The target was the DUF397 domain-containing protein from Kitasatospora.

Target sequence: MPTQIPAPGTDRATWHKARASSGTGGCVEVADFGDLVAVRDSKDLQRPPHLYPRNAWRDFTSRLRALGAVPFTTGQIQVTITADGTIALHDLIHHMAPHHYTAFEWDCFLDGVRSLEPELACA

Starting minibinder sequence: SEQERRDRAIEAEVNSYHNEAIGGDLEAAVRTARLIVKNLKSDSPRLRERMKPKLSEFIFFLTAGPPKFREAAAANGYSLEALKELEARQ

Predicted structure:
């Protein structure tokens, strides 16, 4: 069975997930690198992370917390829902491959955002 | 102090170009590299210490981000390999 080789450079970051995500098969993971926030899907480590300005990610998570629902767009970041209920996170500037999360994975992340887990919002 | 004001202005400039680079501006990425490398040699110890985490952050951006940014930096004398060597000497 081939071992997943993480995208280059991601071992330089400390990745955080929502507390509710414990025991899931995959999750939204966020790394705070100062002015840069990295976001990935833990079940697809070979996919390059999305790299966002800190203020863009802060604005996105603030909007998500206020709405509690998808879809929407905040500048560089768009979140959509597919017909089968999966959540797609899009980088509209760099056009990196979107991240896809199950509704359960996304709900765990949303719980962390609503709970103001500091590692997720990077405020 | 006057030196602290100058240091903070330089940090703000680095942050501004880095944010522009993250937002897609290739020239800003080159300017970010230039300013970080320059100010790691500053005679201000405070500024040198503040540039170290900026270098690490920028290396992550070049490594994990779209290839065009590391290509532009390398074309202007700031190869990813050289930046990593510089980081290791800090």
């Amino acid at each position: 069975m081939p071992t997943q080789i993480p995208a280059p450079g991601t071992d330089r970051a400390t990745w955080h997930k929502a507390r509710a995500s414990s025991g899931t098969g995959g999750c939204v993971e966020v790394a705070d690198f100062g002015d840069l926030v990295a976001v990935r899907d833990s079940k697809d480590l070979q996919r390059p992370p999305h790299l966002y300005p800190r203020n863009a990610w802060r604005d996105f998570t603030s909007r998500l917390r206020a709405l509690g629902a998808v879809p929407f767009t905040t500048g560089q970041i768009q979140v959509t829902i597919t017909a089968d209920g999966t959540i797609a996170l899009h980088d509209l500037i760099h056009h990196m491959a979107p991240h896809h999360y199950t509704a359960f994975e996304w709900d765990c992340f949303l719980d962390g955002v609503r709970s103001l887990e500091p590692e997720l919002a990077c405020a | 102090s006057e030196q602290e004001r100058r240091d903070r202005a330089i940090e703000a400039e680095v942050n501004s170009y880095h944010n522009e680079a993250i937002g897609g501006d290739l020239e800003a990425a080159v300017r970010t590299a230039r300013l970080i490398v320059k100010n790691l040699k500053s005679d201000s110890p405070r500024l040198r210490e503040r540039m170290k985490p900026k270098l690490s952050e920028f290396i992550f951006f070049l490594t994990a981000g779209p290839p065009k940014f590391r290509e532009a930096a390398a074309a202007n004398g700031y190869s990813l390999e050289a930046l990593k060597e510089l980081e290791a000497r800090q």

All structures were computed rather than measured, and each statement about binding is a prediction drawn from scoring a modelled interface.

Design 1, F60->H + F61->Y, was far inferior to the starting binder by the score. In the parent, F60 on helix 3 lay against target G9, A13, F33, L36, A38 and L51, while F61 met target L36 and L51. The variant could not be placed with confidence. Both swaps brought polar groups to a largely nonpolar patch, a plausible cost, although their effects were not separated.

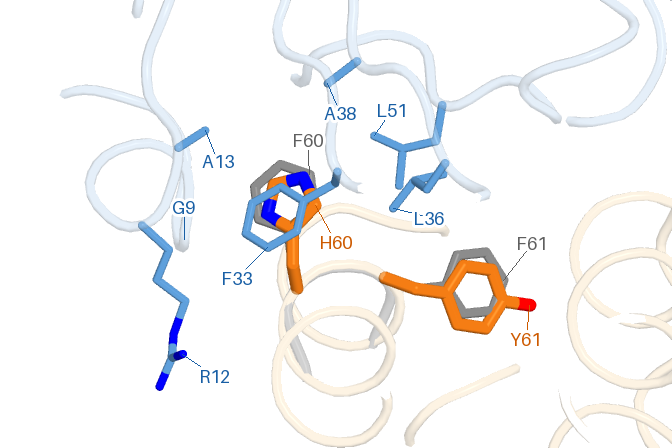
F60->H + F61->Y laid onto the parent's pose near target F33, L36, A38 and L51, with old side chains gray, new ones orange and target residues blue. These views use one predicted model apiece and draw its polar contacts as dashes; the discussion ignores those that don't recur across predictions.

Design 2, F60->I, weakened the modelled interaction. Isoleucine still reached target F33, L36 and L51, but lost G9, A13 and A38, and the binder sat differently. Hydrophobicity alone therefore seemed insufficient: a short, branched side chain apparently could not cover the surface spanned by the flat ring.

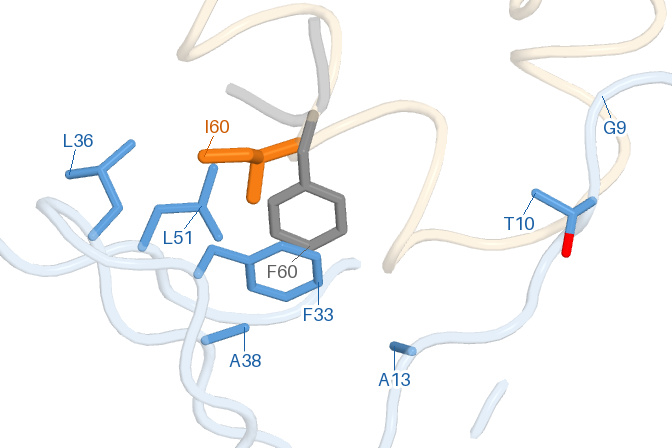
F60->I with target G9, A13, F33, L36, A38 and L51.

Design 3, G65->P + F69->L, was predicted to be very harmful. The parent's loop residue G65 had only grazed target L51, and F69 on helix 4 had rested against target H94. No reliable pose emerged. Proline may have constrained the loop, or leucine may have substituted poorly for a ring beside histidine.

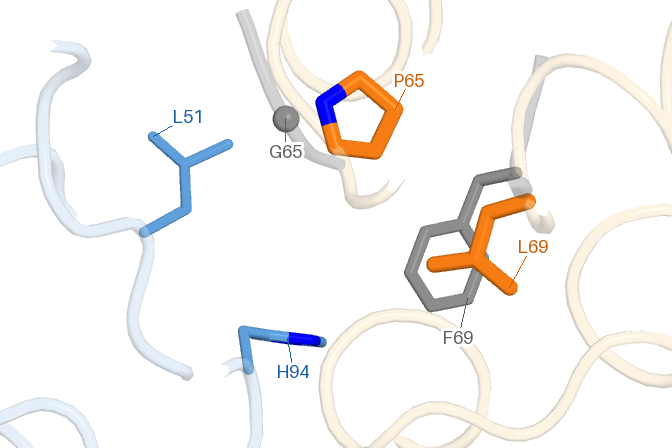
G65->P + F69->L laid onto the parent's pose, with target L51 and H94.

Design 4, N19->Q + K84->E, was superior by the score and became the parent. On helix 1, N19 had scarcely reached target D35 and P53, whereas the longer glutamine lay against D35 and hydrogen-bonded to it. Position 84 on helix 5 had no stable contact before or after. Binder E57 lost contact with target G34, and binder F60 with target A13. The hydrogen bond may have helped, but neither swap was tested alone.

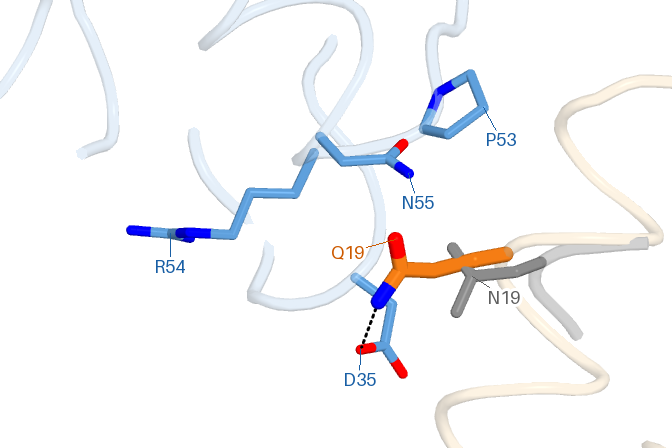
N19->Q with target D35, P53, R54 and N55.

With design 5, F69->W, the modelled interaction became much weaker. Tryptophan met target H94 just as phenylalanine had, but binder H18 lost target D35 and binder F61 lost target L36. These losses suggested that the bulkier ring was accommodated at the expense of the fit elsewhere.

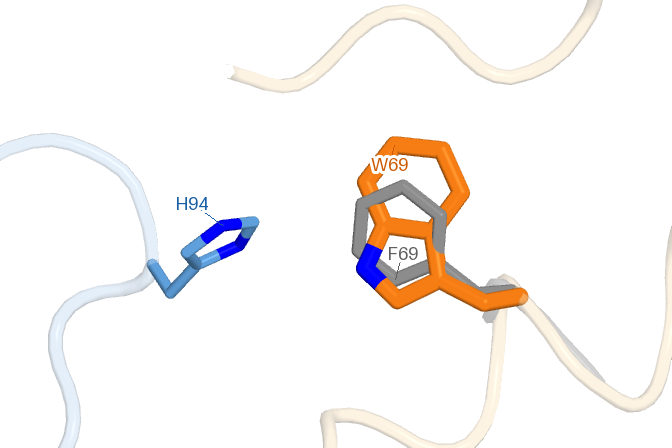
F69->W beside target H94.

Design 6, F60->D + E87->P, scored far below the parent. F60 had covered the nonpolar patch around target F33, L36 and L51, and E87 on helix 5 had formed a salt bridge with target R12. The variant's placement was uncertain. Aspartate put a charge where a hydrophobic ring had been, while proline removed the partner of R12 and could have distorted the helix; either might have sufficed.

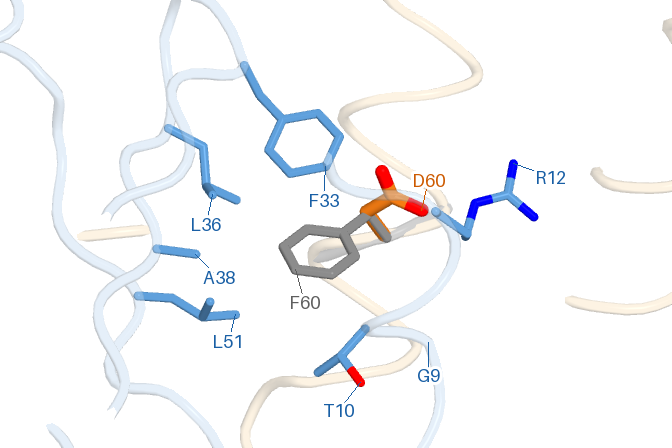
F60->D laid onto the parent's pose, with target R12, F33, L36, A38 and L51.

Design 7, N15->Y + Q19->R, was predicted to be harmful. On helix 1, tyrosine kept the contact that N15 had made with target D35. Arginine lost the glutamine's hydrogen bond to D35 and, despite its positive charge, formed no salt bridge, only brushing target P53 and N55. Binder F60 regained target A13, but binder H18 and I22 lost D35, and binder F61 lost target L51. The cost may have come from this looser packing.

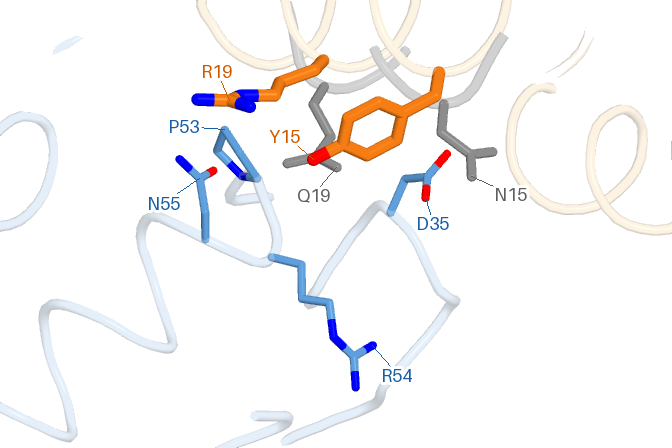
N15->Y + Q19->R with target D35, P53, R54 and N55.

Design 8, E57->K, strengthened the modelled interaction and was carried forward. E57 on helix 3 had hydrogen-bonded to the backbone of target D35 and L36, but held its negative charge close to that of D35. Lysine formed a salt bridge with D35 while still lying against target F33 and L36. Turning repulsion into attraction probably outweighed the loss of those hydrogen bonds and of the contacts that binder N15, H18 and I22 had made with D35.

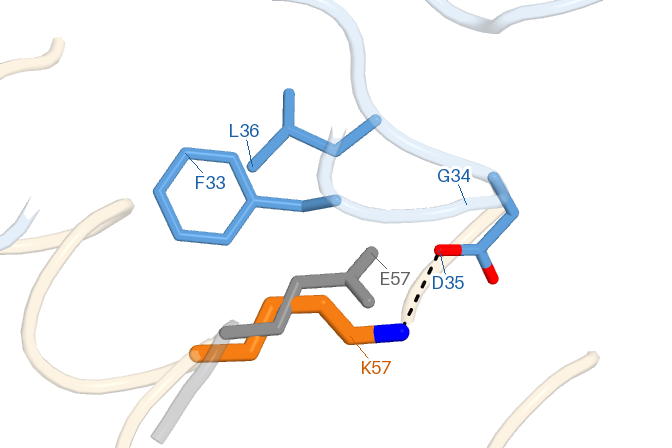
E57->K with target F33, G34, D35 and L36.

Design 9, K57->R + F69->M, was markedly inferior by the score. Arginine retained target F33 but neither the L36 contact nor the D35 salt bridge, and methionine hardly reached target H94, where F69 had rested. Binder F61 exchanged target L51 for L36, and binder P66 lost target M96. The blame could not be apportioned, but keeping a positive charge at 57 had not ensured an ion pair.

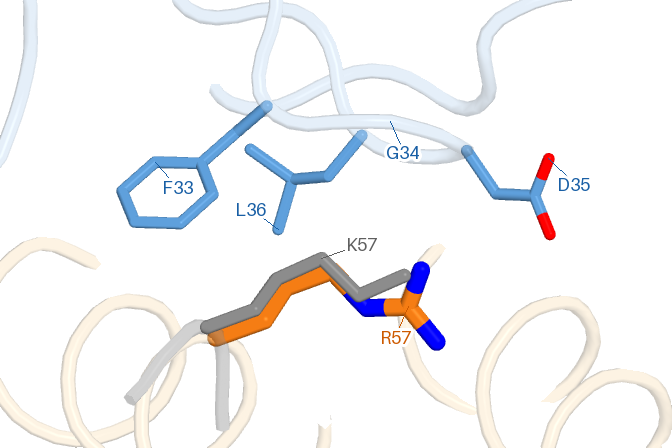
K57->R with target F33, G34, D35 and L36.

For design 10, P66->Q, the prediction was one of severe harm. The loop proline had lain against target H94 and M96. Glutamine kept both contacts and added hydrogen bonds to the backbone and side chain of H94, while binder F61 lost target L51. Proline's rigidity may have mattered more than the new bonds, perhaps by holding the loop between helices 3 and 4 in shape.

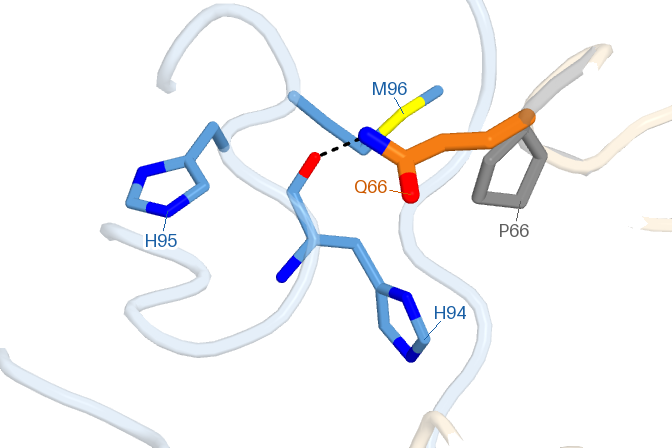
P66->Q with target H94, H95 and M96.

Design 11, I22->F + F60->M, greatly weakened the modelled interaction. In the parent, I22 on helix 1 nestled against target L36, Y52 and P53, with a backbone hydrogen bond to target H94, and F60 covered its broad patch. The variant had no dependable pose. Both swaps stayed hydrophobic, which pointed to shape: a ring may have crowded the first site, or a flexible chain underfilled the second.

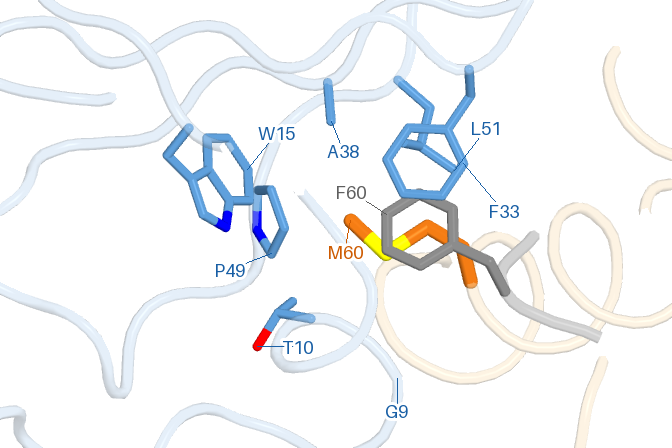
F60->M with target G9, W15, F33, A38, P49 and L51.

Design 12, G23->S + T63->F, was inferior to the parent by the score. Serine on helix 1, like glycine, only skimmed target P53, I93 and H94. Phenylalanine on helix 3 kept the threonine's contacts with target P8 and G9 and extended to R12. Binder A64 also gained target L51, and binder E84 formed a salt bridge with R12. These added contacts did not explain the decline.

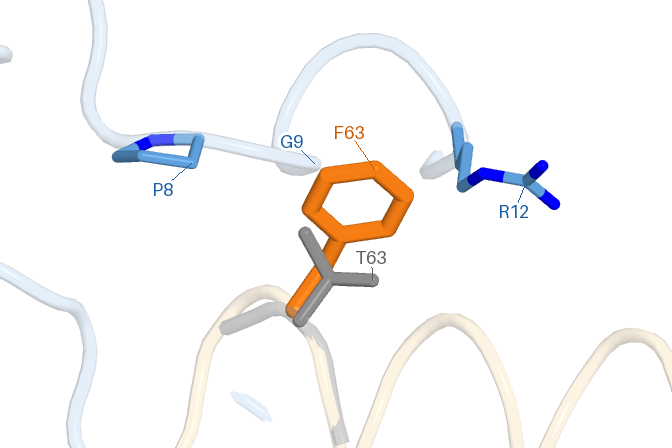
T63->F with target P8, G9 and R12.

Design 13, N15->H, was predicted to do substantial harm. N15 had been at the very edge of contact with target D35, whereas histidine pressed against it and made a hydrogen bond. The contacts offered no reason for the result, but showed that an extra bond to D35 did not guarantee a better score.

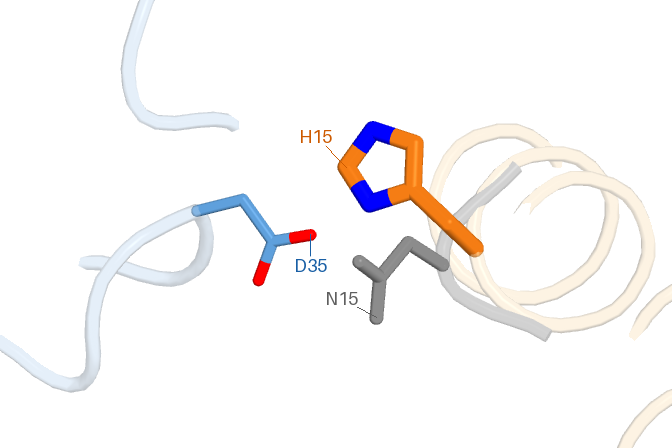
N15->H beside target D35.

The modelled interaction was far weaker for design 14, N15->M + F60->K. N15 had made only marginal contact with target D35, while F60 had reached across target G9, R12, A13, F33, L36, A38 and L51. No confident placement was found. Lysine on a nonpolar surface and near the positive R12 was a likely liability, though methionine may also have contributed.

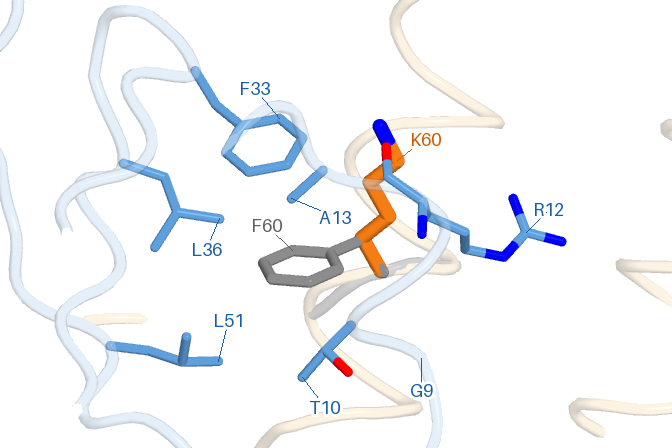
F60->K laid onto the parent's pose, with target R12, A13, F33, L36 and L51.

Design 15, F60->L + F61->R, was far inferior by the score. It removed both neighbouring rings that had met target L51, and the model could not settle on a pose. Leucine offered less surface than phenylalanine, and arginine brought a charge to a hydrophobic contact. Either could have undermined the grip of helix 3.

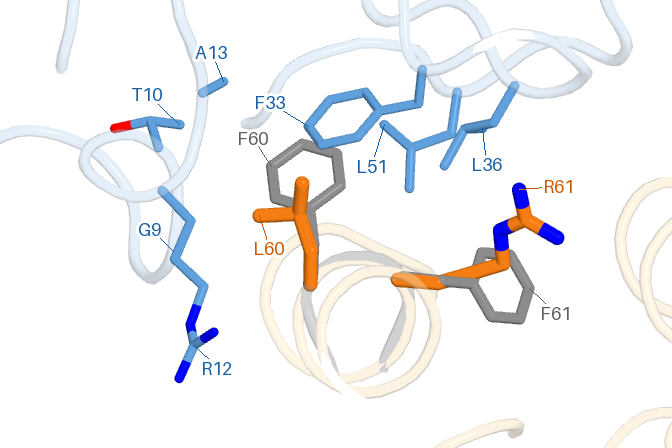
F60->L + F61->R laid onto the parent's pose, with target F33, L36 and L51.

Design 16, G24->V + G65->D, was predicted to be highly harmful. Both glycines sat in loops, G24 lightly touching target I93 and H94, and G65 target L51 and M96. The variant's pose was unreliable. Glycine permits tight turns and close approach, so these positions may have mattered for backbone geometry or lack of bulk.

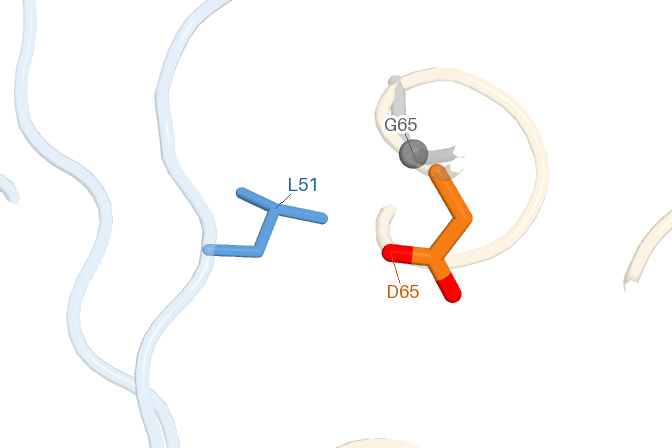
G65->D laid onto the parent's pose beside target L51.

In design 17, F61->H, the modelled interaction got weaker. Histidine remained against target L51, as phenylalanine had been. With the same partner retained, the likely explanation was that a smaller, more polar ring suited the leucine side chain less well.

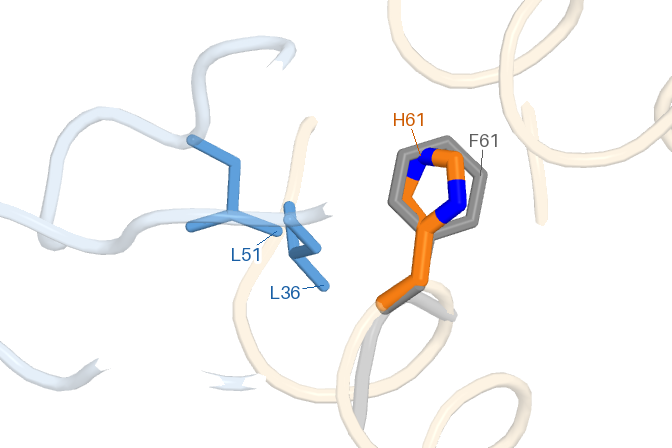
F61->H with target L36 and L51.

Design 18, Q19->N + A73->V, was predicted to be helpful and was kept. Q19 had lain against target D35, by now without its hydrogen bond, and the restored asparagine only grazed D35 and P53. Position 73 on helix 4 had no lasting target contact as alanine or valine. The contacts did not account for the gain. Valine might have improved the binder's internal packing, but its effect was not isolated.

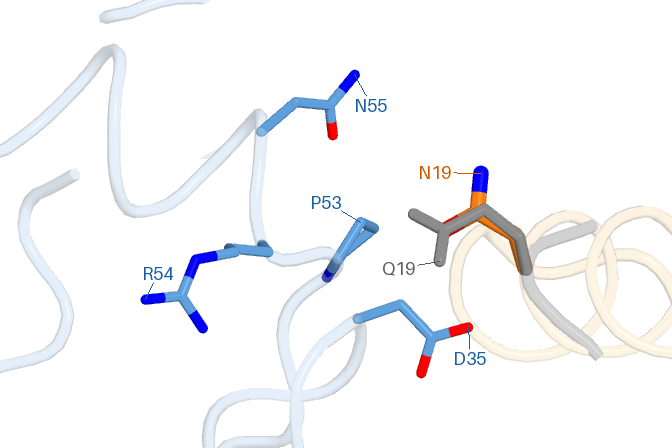
Q19->N with target D35, P53, R54 and N55.

Design 18 was the best overall, far superior to the starting binder by the score, and its interface was predicted with confidence. Its net swaps were E57->K + A73->V + K84->E.

Final minibinder sequence: SEQERRDRAIEAEVNSYHNEAIGGDLEAAVRTARLIVKNLKSDSPRLRERMKPKLSKFIFFLTAGPPKFREAVAANGYSLEALEELEARQ

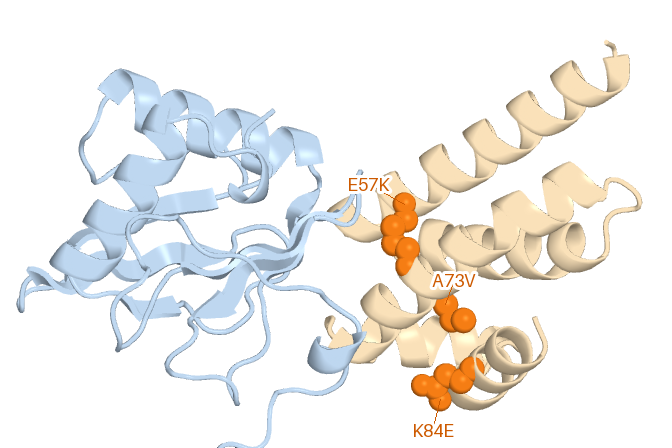
The whole final complex, with the target pale blue, the binder pale orange and the side chains that differ from the start as orange spheres.

The predictions favored a hydrophobic core of closely matched shape. Binder F60 made the broadest contact, centred on target F33, L36, A38 and L51, and every design that replaced it scored lower. Phenylalanine was also preferred at binder 61, against target L51, and at binder 69, against target H94, where even tryptophan was predicted to be very harmful. Binder P66 suited target H94 and M96. Binder I22 lay against target L36, Y52 and P53, and binder T63 against target P8 and G9, although their replacements were tested only in pairs.

Around this core, the predictions favored complementary charge, most clearly lysine at binder 57 opposite target D35. The best design also kept binder E87 and I59 against target R12. They argued against an acid at binder 57, polar or charged side chains on the nonpolar patch, and histidine at binder 15, and more tentatively against replacing the binder's loop glycines 24 and 65. Extra hydrogen bonds or contacts at the rim were not, in themselves, a sign of stronger predicted binding.